# Mutating a nanobody against a Lachnospiraceae HMA domain-containing protein

The target, an HMA domain-containing protein from Lachnospiraceae (possibly just one domain of it): MKRMLKLEGLDCADCAAKLENRIKALDGVVNAGINFITLKCSVEALDKDMEDVLEKVVKLINAEHPEIKVKRA

The starting binder, a nanobody: DVQLVESGGGLVQAGGSLRLSCAASGFAFEDAVMYWGRQAPGKGREWVSGIASRGGNTAYASSVKGRFTISRDNAKNTLYLQMNNLKPEDTALYYCAREKDPFSNEFYWGQGTQVTVSS

The two are predicted to dock like this:
């Protein structure tokens, strides 16, 4: 299952790459990608794990980049 | 019907300039986040630049930053890409794109306009 987040306030390409790697390392994340131009973050996880994974992703971003406003459906 | 029609492409020598236009219809252009993408021969499509719905915020691929400028005229429903100091590696079919949904990777795409930069 794949879900998409919008990362408002992401303004550094190196920050995007580092954040992407941190998200990929989270438990339950099968894959992740951040596009610096479209400001979209894809997260892939098992259907049963997805909600827990998204909570971890949002928590990570809020803790490390409080300037980023994470939007999800 | 969302329609995006690109124009302004052509053949130009390295170091030259072109200005691309994208005429948009079928949606509230001033509310849309808009993008330019490109596809070089034998390669996948890549993002070039993006611009926020109400102006101000822009983003650029590192390969074009400082040379390309994205802009919009909301009164004319038109997106622009000013391309300066063009290089042969900028040769590509250039596409205008509108974000369909911020929570998906779906976009409306135009037909594209060809830019060819000779050495």
């Amino acid at each position: 299952m794949k879900r998409m987040l919008k990362l408002e306030g992401l303004d550094c390409a190196d920050c995007a790459a580092k954040l992407e790697n941190r998200i990929k390392a989270l438990d339950g994340v099968v894959n992740a990608g951040i596009n610096f131009i479209t400001l979209k973050c894809s997260v892939e996880a098992l259907d049963k794990d997805m909600e827990d994974v998204l909570e971890k992703v949002v928590k990570l971003i809020n803790a490390e980049h409080p300037e980023i406003k994470v939007k999800r459906a | 019907d969302v329609q995006l029609v690109e124009s302004g492409g052509g053949l130009v020598q390295a170091g030259g300039s072109l200005r691309l236009s994208c005429a948009a219809s079928g949606f509230a252009f001033e509310d849309a986040v808009m993008y330019w993408g490109r596809q070089a021969p034998g390669k996948g499509r890549e993002w070039v630049s993006g611009i926020a719905s109400r102006g101000g915020n822009t983003a650029y691929a590192s390969s074009v930053k400082g040379r390309f400028t994205i802009s919009r005229d909301n009164a004319k429903n038109t997106l622009y890409l000013q391309m300066n100091n063009l290089k042969p590696e900028d040769t590509a079919l250039y596409y205008c794109a509108r974000e369909k949904d911020p929570f998906s990777n779906e976009f409306y795409w135009g037909q594209g306009t060809q830019v060819t930069v000779s050495s």

The target site combines a hydrophobic patch around Ile37 and Thr38, the positively charged strand residues Lys6 and Lys40, and the end of the chain, Lys71 to Ala73. Binder Tyr35 (CDR1) and Trp47 (framework) rest on the patch. From CDR3, Glu99 forms salt bridges with target Lys6 and Lys40, while Phe103 lies against the chain's end.

Every structure and every verdict on binding here comes from computation, not from experiment. Residues are numbered sequentially along each chain, without an antibody scheme. Each mutant is made from, and compared with, the best design so far, called the parent sequence.

## Tyr35 to Thr and Asp101 to Arg

What happens when binder Tyr35 becomes Thr and Asp101 becomes Arg? The pair is predicted to destabilize the complex and is dropped. Tyr35 rests on target Ile37 and Thr38, and Asp101 has a backbone hydrogen bond to target Lys40. The mutant cannot be placed reliably, but Thr may cover less of the patch, and Arg may be repelled by the lysine.

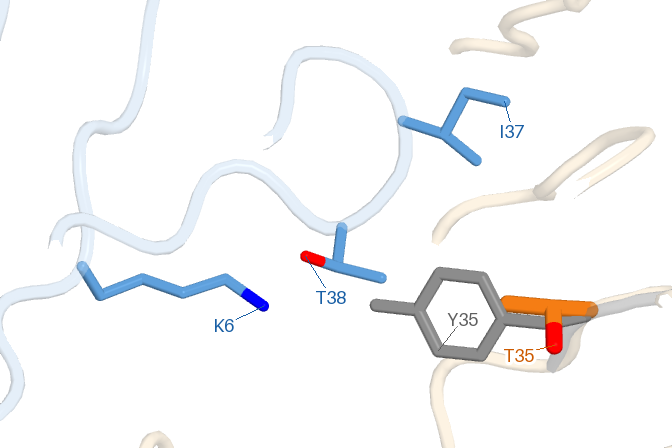
Tyr35 to Thr, overlaid on the parent's pose near target Lys6, Ile37 and Thr38, with the old side chain gray, the new one orange and target residues blue. Throughout, dashed lines are the polar contacts of just the one model drawn; a bond that most other predictions lack is treated as absent in the text.

## Ala52 to Arg and Phe107 to Tyr

How does the binder fare with Ala52 to Arg and Phe107 to Tyr? It comes out ahead in the prediction and becomes the parent sequence. In CDR2, Ala52 has no lasting contact, whereas Arg forms a salt bridge with target Glu8. Phe107 sits against target Thr38, and Tyr, with its added hydroxyl, hydrogen-bonds to Lys40. Either polar contact could explain the gain, which comes although binder Asn105 loosens from target Met4.

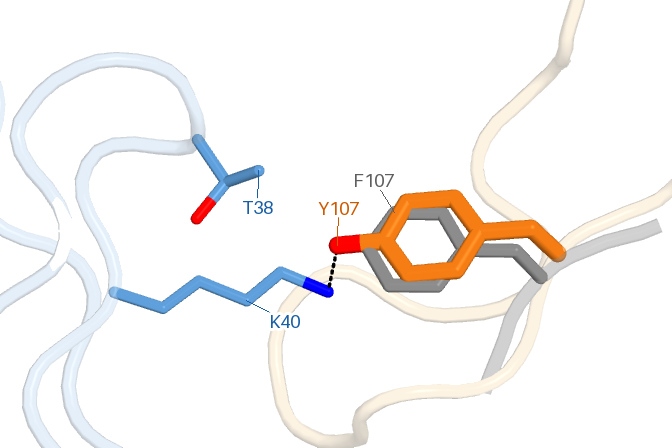
Phe107 to Tyr, with target Thr38 and Lys40.

## Asp101 to Tyr

What does Asp101 to Tyr do alone? It is predicted to be severely damaging, so Asp stays. The parent's hydrogen bond to target Lys40 gives way to an uncertain pose. Because that bond involves backbone, it does not readily explain a side-chain preference, though a small acid may suit the lysine-rich surroundings or the loop's shape.

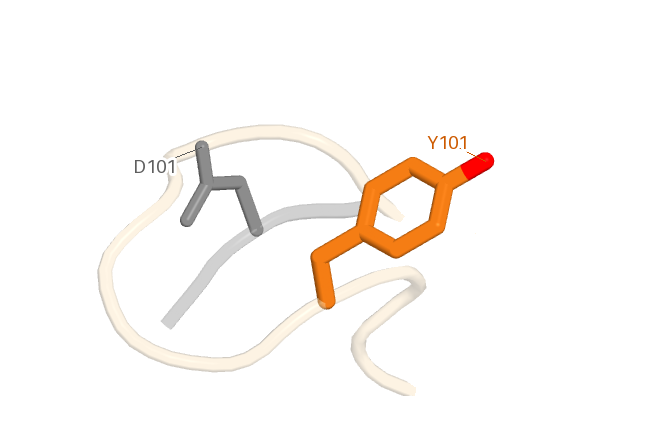
Asp101 to Tyr, with no target residue near enough to draw.

## Asp101 to Tyr and Asn105 to Ile

What if Asp101 to Tyr comes with Asn105 to Ile? This mutant is far less likely to bind than the parent, by the model, and is set aside. Asn105 only grazes target Met4 and Lys40, and no dependable pose emerges with Ile there. Its extra hydrophobic surface evidently does not make up for Tyr101.

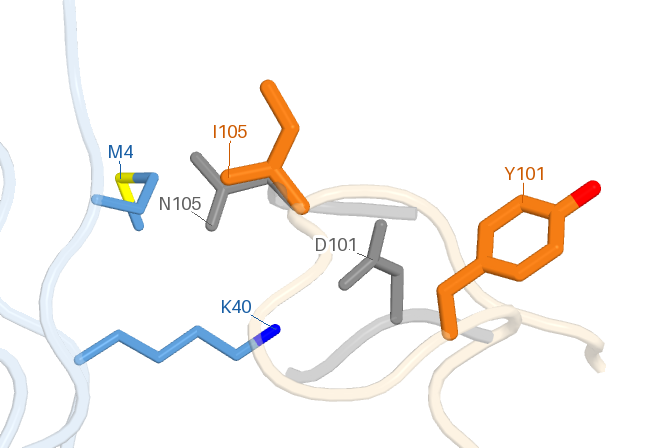
Asn105 to Ile and Asp101 to Tyr, overlaid on the parent's pose, with target Met4 and Lys40.

## Asn105 to Asp

How does the complex respond to Asn105 to Asp? The mutation is predicted to be tolerated, with little change, and the parent keeps Asn. A glancing contact with target Met4 and Lys40 becomes a salt bridge with Lys2. The cost of drawing these charges out of water may offset their attraction.

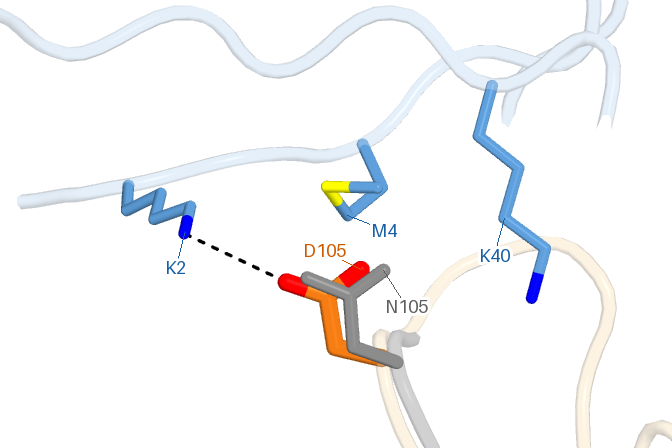
Asn105 to Asp, with target Lys2, Met4 and Lys40.

## Val33 to Asp

What follows from Val33 to Asp in CDR1? It is predicted to stabilize the complex greatly and joins the parent sequence. Val makes no consistent contact, while Asp forms a salt bridge with target Lys6, the likely source of the gain. Elsewhere, binder Arg52 gains a hydrogen bond to the backbone of target Ile37, and binder Glu99 stops packing against Lys40 but keeps its salt bridges.

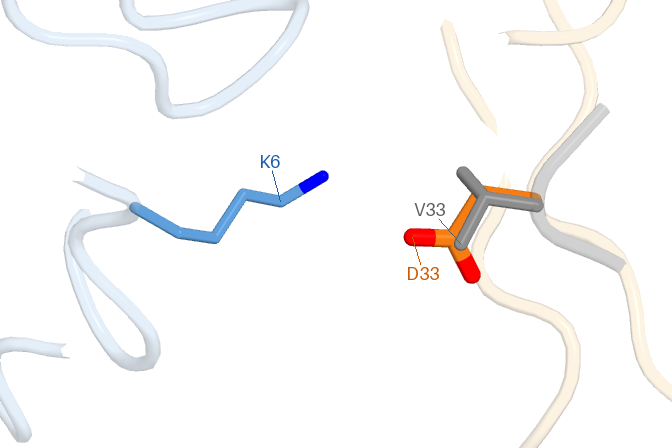
Val33 to Asp, with target Lys6.

## Tyr35 to His and Phe103 to Val

Where do Tyr35 to His and Phe103 to Val leave the design? It is expected to be a much weaker binder and is discarded. In the parent, Tyr35 covers target Ile37 and Thr38, and Phe103 covers Lys71 to Ala73. The mutant's placement is uncertain. A smaller, more polar His may suit the hydrophobic patch poorly, but its effect cannot be separated from Val's.

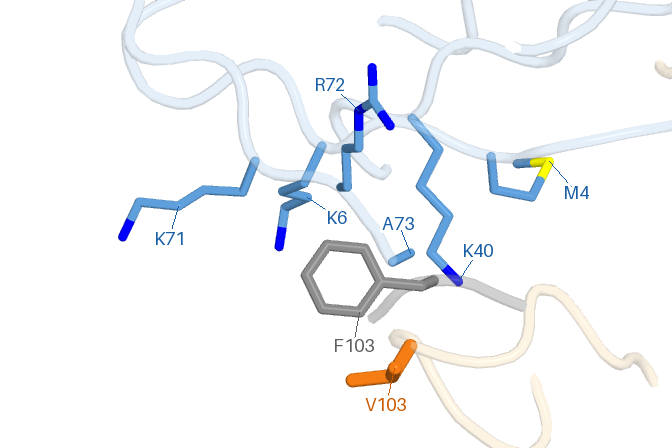
Phe103 to Val, with target Met4, Lys6, Lys40 and Lys71 to Ala73.

## Arg52 to Phe and Phe103 to Trp

What comes of pairing Arg52 to Phe with Phe103 to Trp? The mutant comes out far behind in the prediction, and the parent stands. Phe52 still touches target Leu39 but cannot supply Arg's hydrogen bond to the Ile37 backbone, and binder Ala59 loses contact with target Phe36. Trp103 meets the same residues as Phe. This points toward position 52, without clearing the bulkier Trp.

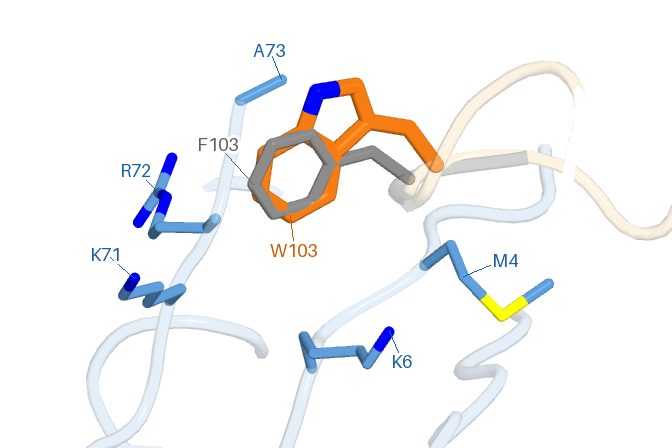
Phe103 to Trp, with target Met4, Lys6 and Lys71 to Ala73.

## Arg52 to Val

What is the effect of Arg52 to Val by itself? It is predicted to be damaging, so Arg remains. Val hardly reaches target Leu39 and loses the hydrogen bond to the Ile37 backbone. Binder Tyr35 gains a hydrogen bond to target Lys6, apparently too little to compensate. Together with the Phe mutant, this suggests that position 52 needs both reach and a hydrogen-bond donor.

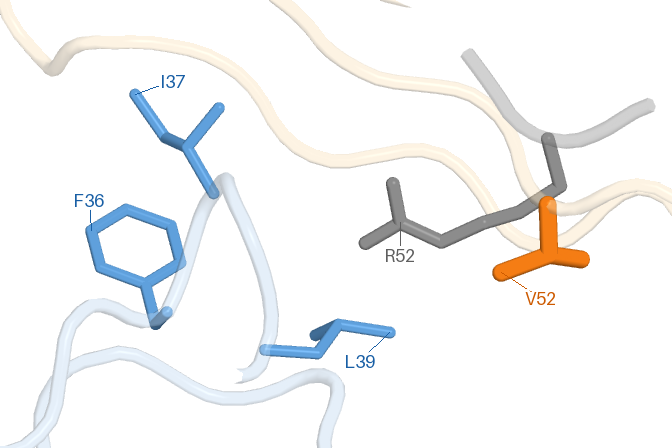
Arg52 to Val, with target Phe36, Ile37 and Leu39.

## Phe103 to Tyr and Tyr107 to Ala

How do Phe103 to Tyr and Tyr107 to Ala act together? They are predicted to destabilize the complex sharply, and neither is kept. Ala cannot make Tyr107's hydrogen bond to target Lys40, while Tyr103 adds a hydroxyl to the ring that lies on target Lys71 to Ala73. With no trustworthy pose, either could be responsible.

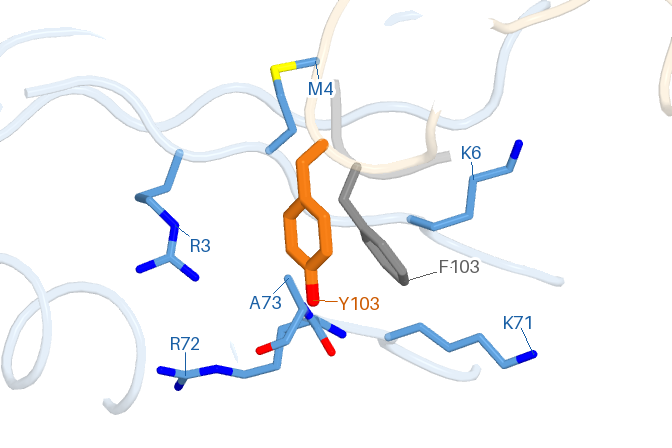
Phe103 to Tyr, overlaid on the parent's pose, with target residues including Met4, Lys6 and Lys71 to Ala73.

## Glu99 to Trp and Pro102 to Glu

What if Glu99 becomes Trp while Pro102 becomes Glu? By the model, binding is much less likely, and the parent is retained. Glu99 pairs with target Lys6 and Lys40, which Pro102 only brushes. The mutant finds no clear placement. Perhaps an acid at 102 cannot stand in for one at 99, or losing proline loosens the loop.

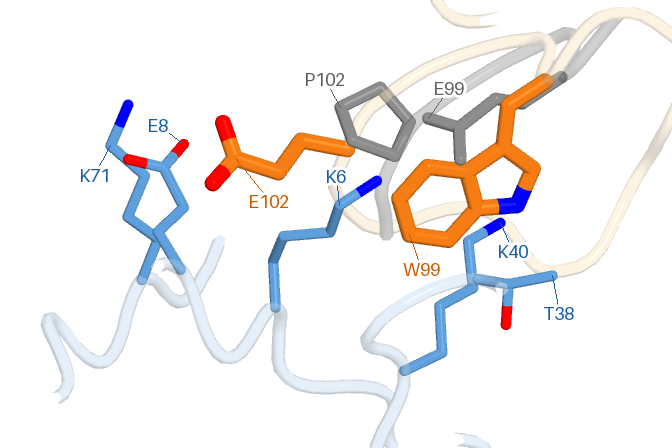
Glu99 to Trp and Pro102 to Glu, overlaid on the parent's pose, with target Lys6, Glu8, Thr38, Lys40 and Lys71.

## Glu99 to Trp and Phe103 to Gly

How does Glu99 to Trp fare alongside Phe103 to Gly? A far weaker binder is expected, and it is not carried forward. Trp removes the charge facing target Lys6 and Lys40, and Gly removes the side chain lying on Lys71 to Ala73. Both losses are plausible causes, but the pose is too uncertain to confirm either.

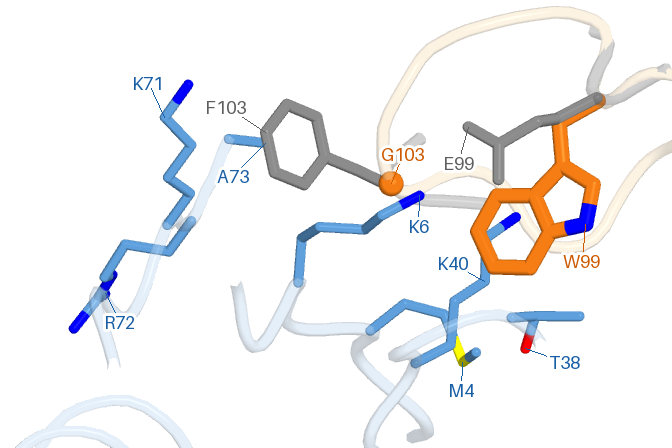
Phe103 to Gly and Glu99 to Trp, overlaid on the parent's pose, with target residues including Lys6, Lys40 and Lys71 to Ala73.

## Ser53 to Gly and Glu99 to Tyr

What do Ser53 to Gly and Glu99 to Tyr bring? The combination is predicted to be highly damaging and is dropped. Ser53 has no regular partner on the target, so suspicion falls on losing Glu99's salt bridges with target Lys6 and Lys40. Still, no reliable pose is available, and Gly could also unsettle CDR2.

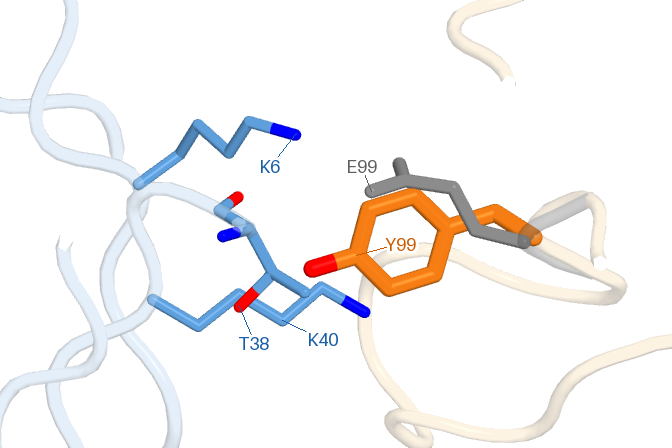
Glu99 to Tyr, overlaid on the parent's pose, with target Lys6, Thr38 and Lys40.

## Pro102 to Tyr and Tyr107 to Glu

Where does a mutant with Pro102 to Tyr and Tyr107 to Glu land? It falls far behind in the prediction, leaving the parent unchanged. Pro102 skims target Lys6 and Lys40, and Tyr107 hydrogen-bonds to Lys40, but the new contacts cannot be assigned. Although Glu could attract a lysine, the ring at 107 or proline's rigidity may matter more.

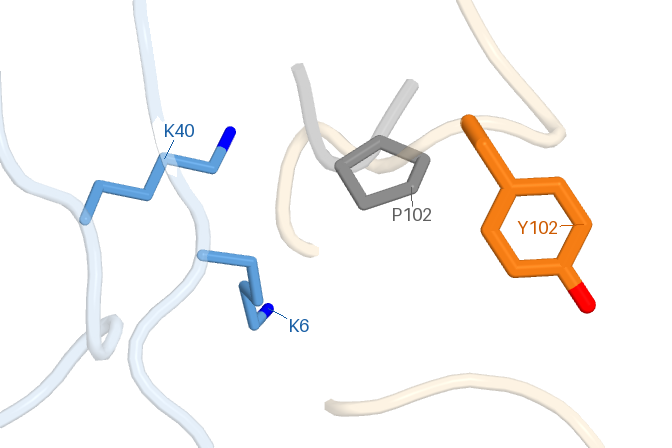
Pro102 to Tyr, overlaid on the parent's pose, with target Lys6 and Lys40.

## Asp33 to Trp and Asp101 to Trp

What happens when Asp33 and Asp101 both become Trp? The complex is predicted to be strongly destabilized, so both acids stay. Trp33 trades the salt bridge with target Lys6 for packing against Lys6, Glu8 and Leu39. Trp101 loses the backbone hydrogen bond to Lys40 and finds no steady partner. Binder Phe103 gains contact with target Met4 and Lys6, while binder Ala59 leaves Ile37. Added packing seems a poor substitute for complementary charge.

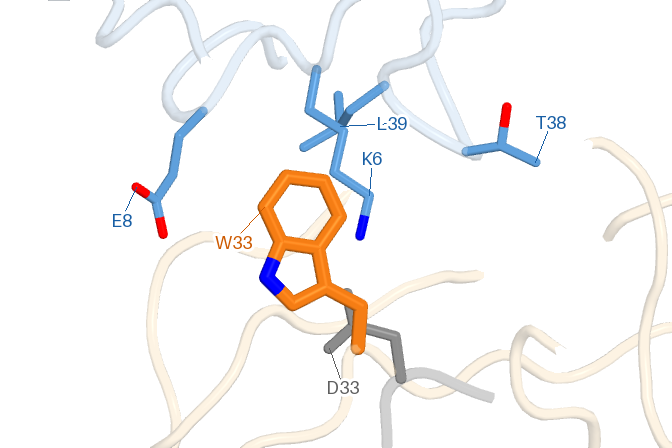
Asp33 to Trp, with target Lys6, Glu8, Thr38 and Leu39.

## Glu99 to Asp and Phe103 to Ala

What results from Glu99 to Asp with Phe103 to Ala? The pair is predicted to be advantageous and enters the parent sequence. The shorter acid keeps the salt bridges with target Lys6 and Lys40, and Ala103 still touches Arg72 and Ala73, though no longer Lys71. Binder Tyr35 gains a hydrogen bond to Lys6, and the backbone hydrogen bond to Lys40 shifts from binder Asp101 to Pro102. Smaller side chains may let CDR3 settle differently, but neither mutation can be credited alone.

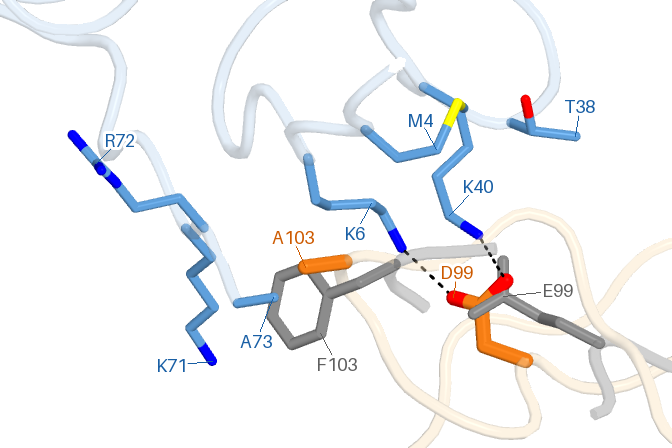
Phe103 to Ala and Glu99 to Asp, with target residues including Lys6, Lys40 and Lys71 to Ala73.

## Arg54 to Ser

What does Arg54 to Ser do in CDR2? It comes out about level in the prediction, and the parent keeps Arg. Neither side chain engages the target consistently, which probably explains the indifference.

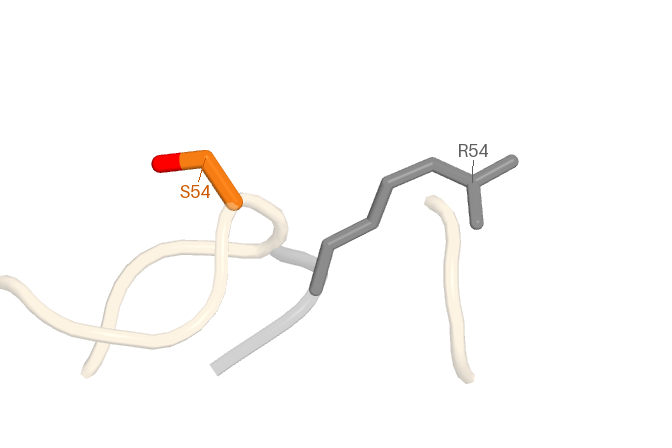
Arg54 to Ser, with the parent overlaid on the mutant's pose and no target residue near enough to draw.

## The resulting design

The best design overall: DVQLVESGGGLVQAGGSLRLSCAASGFAFEDADMYWGRQAPGKGREWVSGIRSRGGNTAYASSVKGRFTISRDNAKNTLYLQMNNLKPEDTALYYCARDKDPASNEYYWGQGTQVTVSS

It carries Val33 to Asp, Ala52 to Arg, Glu99 to Asp, Phe103 to Ala and Phe107 to Tyr. It is expected to be a much stronger binder than the starting nanobody, although confidence in its modelled interface is only moderate.

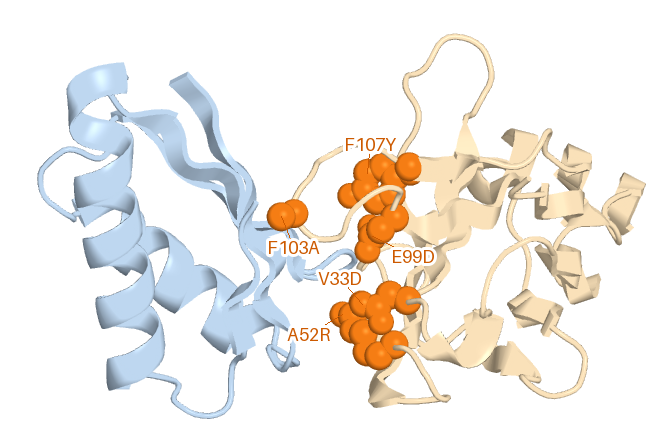
The whole final complex, with the target pale blue, the binder pale orange and side chains that differ from the start as orange spheres.

## What this target wants from a binder

The predictions favor acids and hydrogen-bond partners around target Lys6 and Lys40. Binder Asp33 pairs with Lys6, the clearest gain from a single mutation, and an acid at 99 reaches both lysines. Tyr107 hydrogen-bonds to Lys40, supported by backbone hydrogen bonds involving binder Pro102 and Ser104.

Over target Phe36 to Leu39, the favored design places aromatic Tyr35 and Trp47, small Ala59, and a long donor, Arg52, which lies on Leu39 and bonds to the Phe36 and Ile37 backbone. Binder position 103 needs no ring, at least alongside Asp99.

The predictions argue against Tyr at binder position 101 and Val at 52. On the less direct evidence of paired mutations, they also disfavor aromatics at 33 or 99, smaller residues at 35 or 107, and replacing Pro102. An extra salt bridge at the edge, as from Asp105, brings no clear predicted benefit, so negative charge appears best placed facing target Lys6 and Lys40.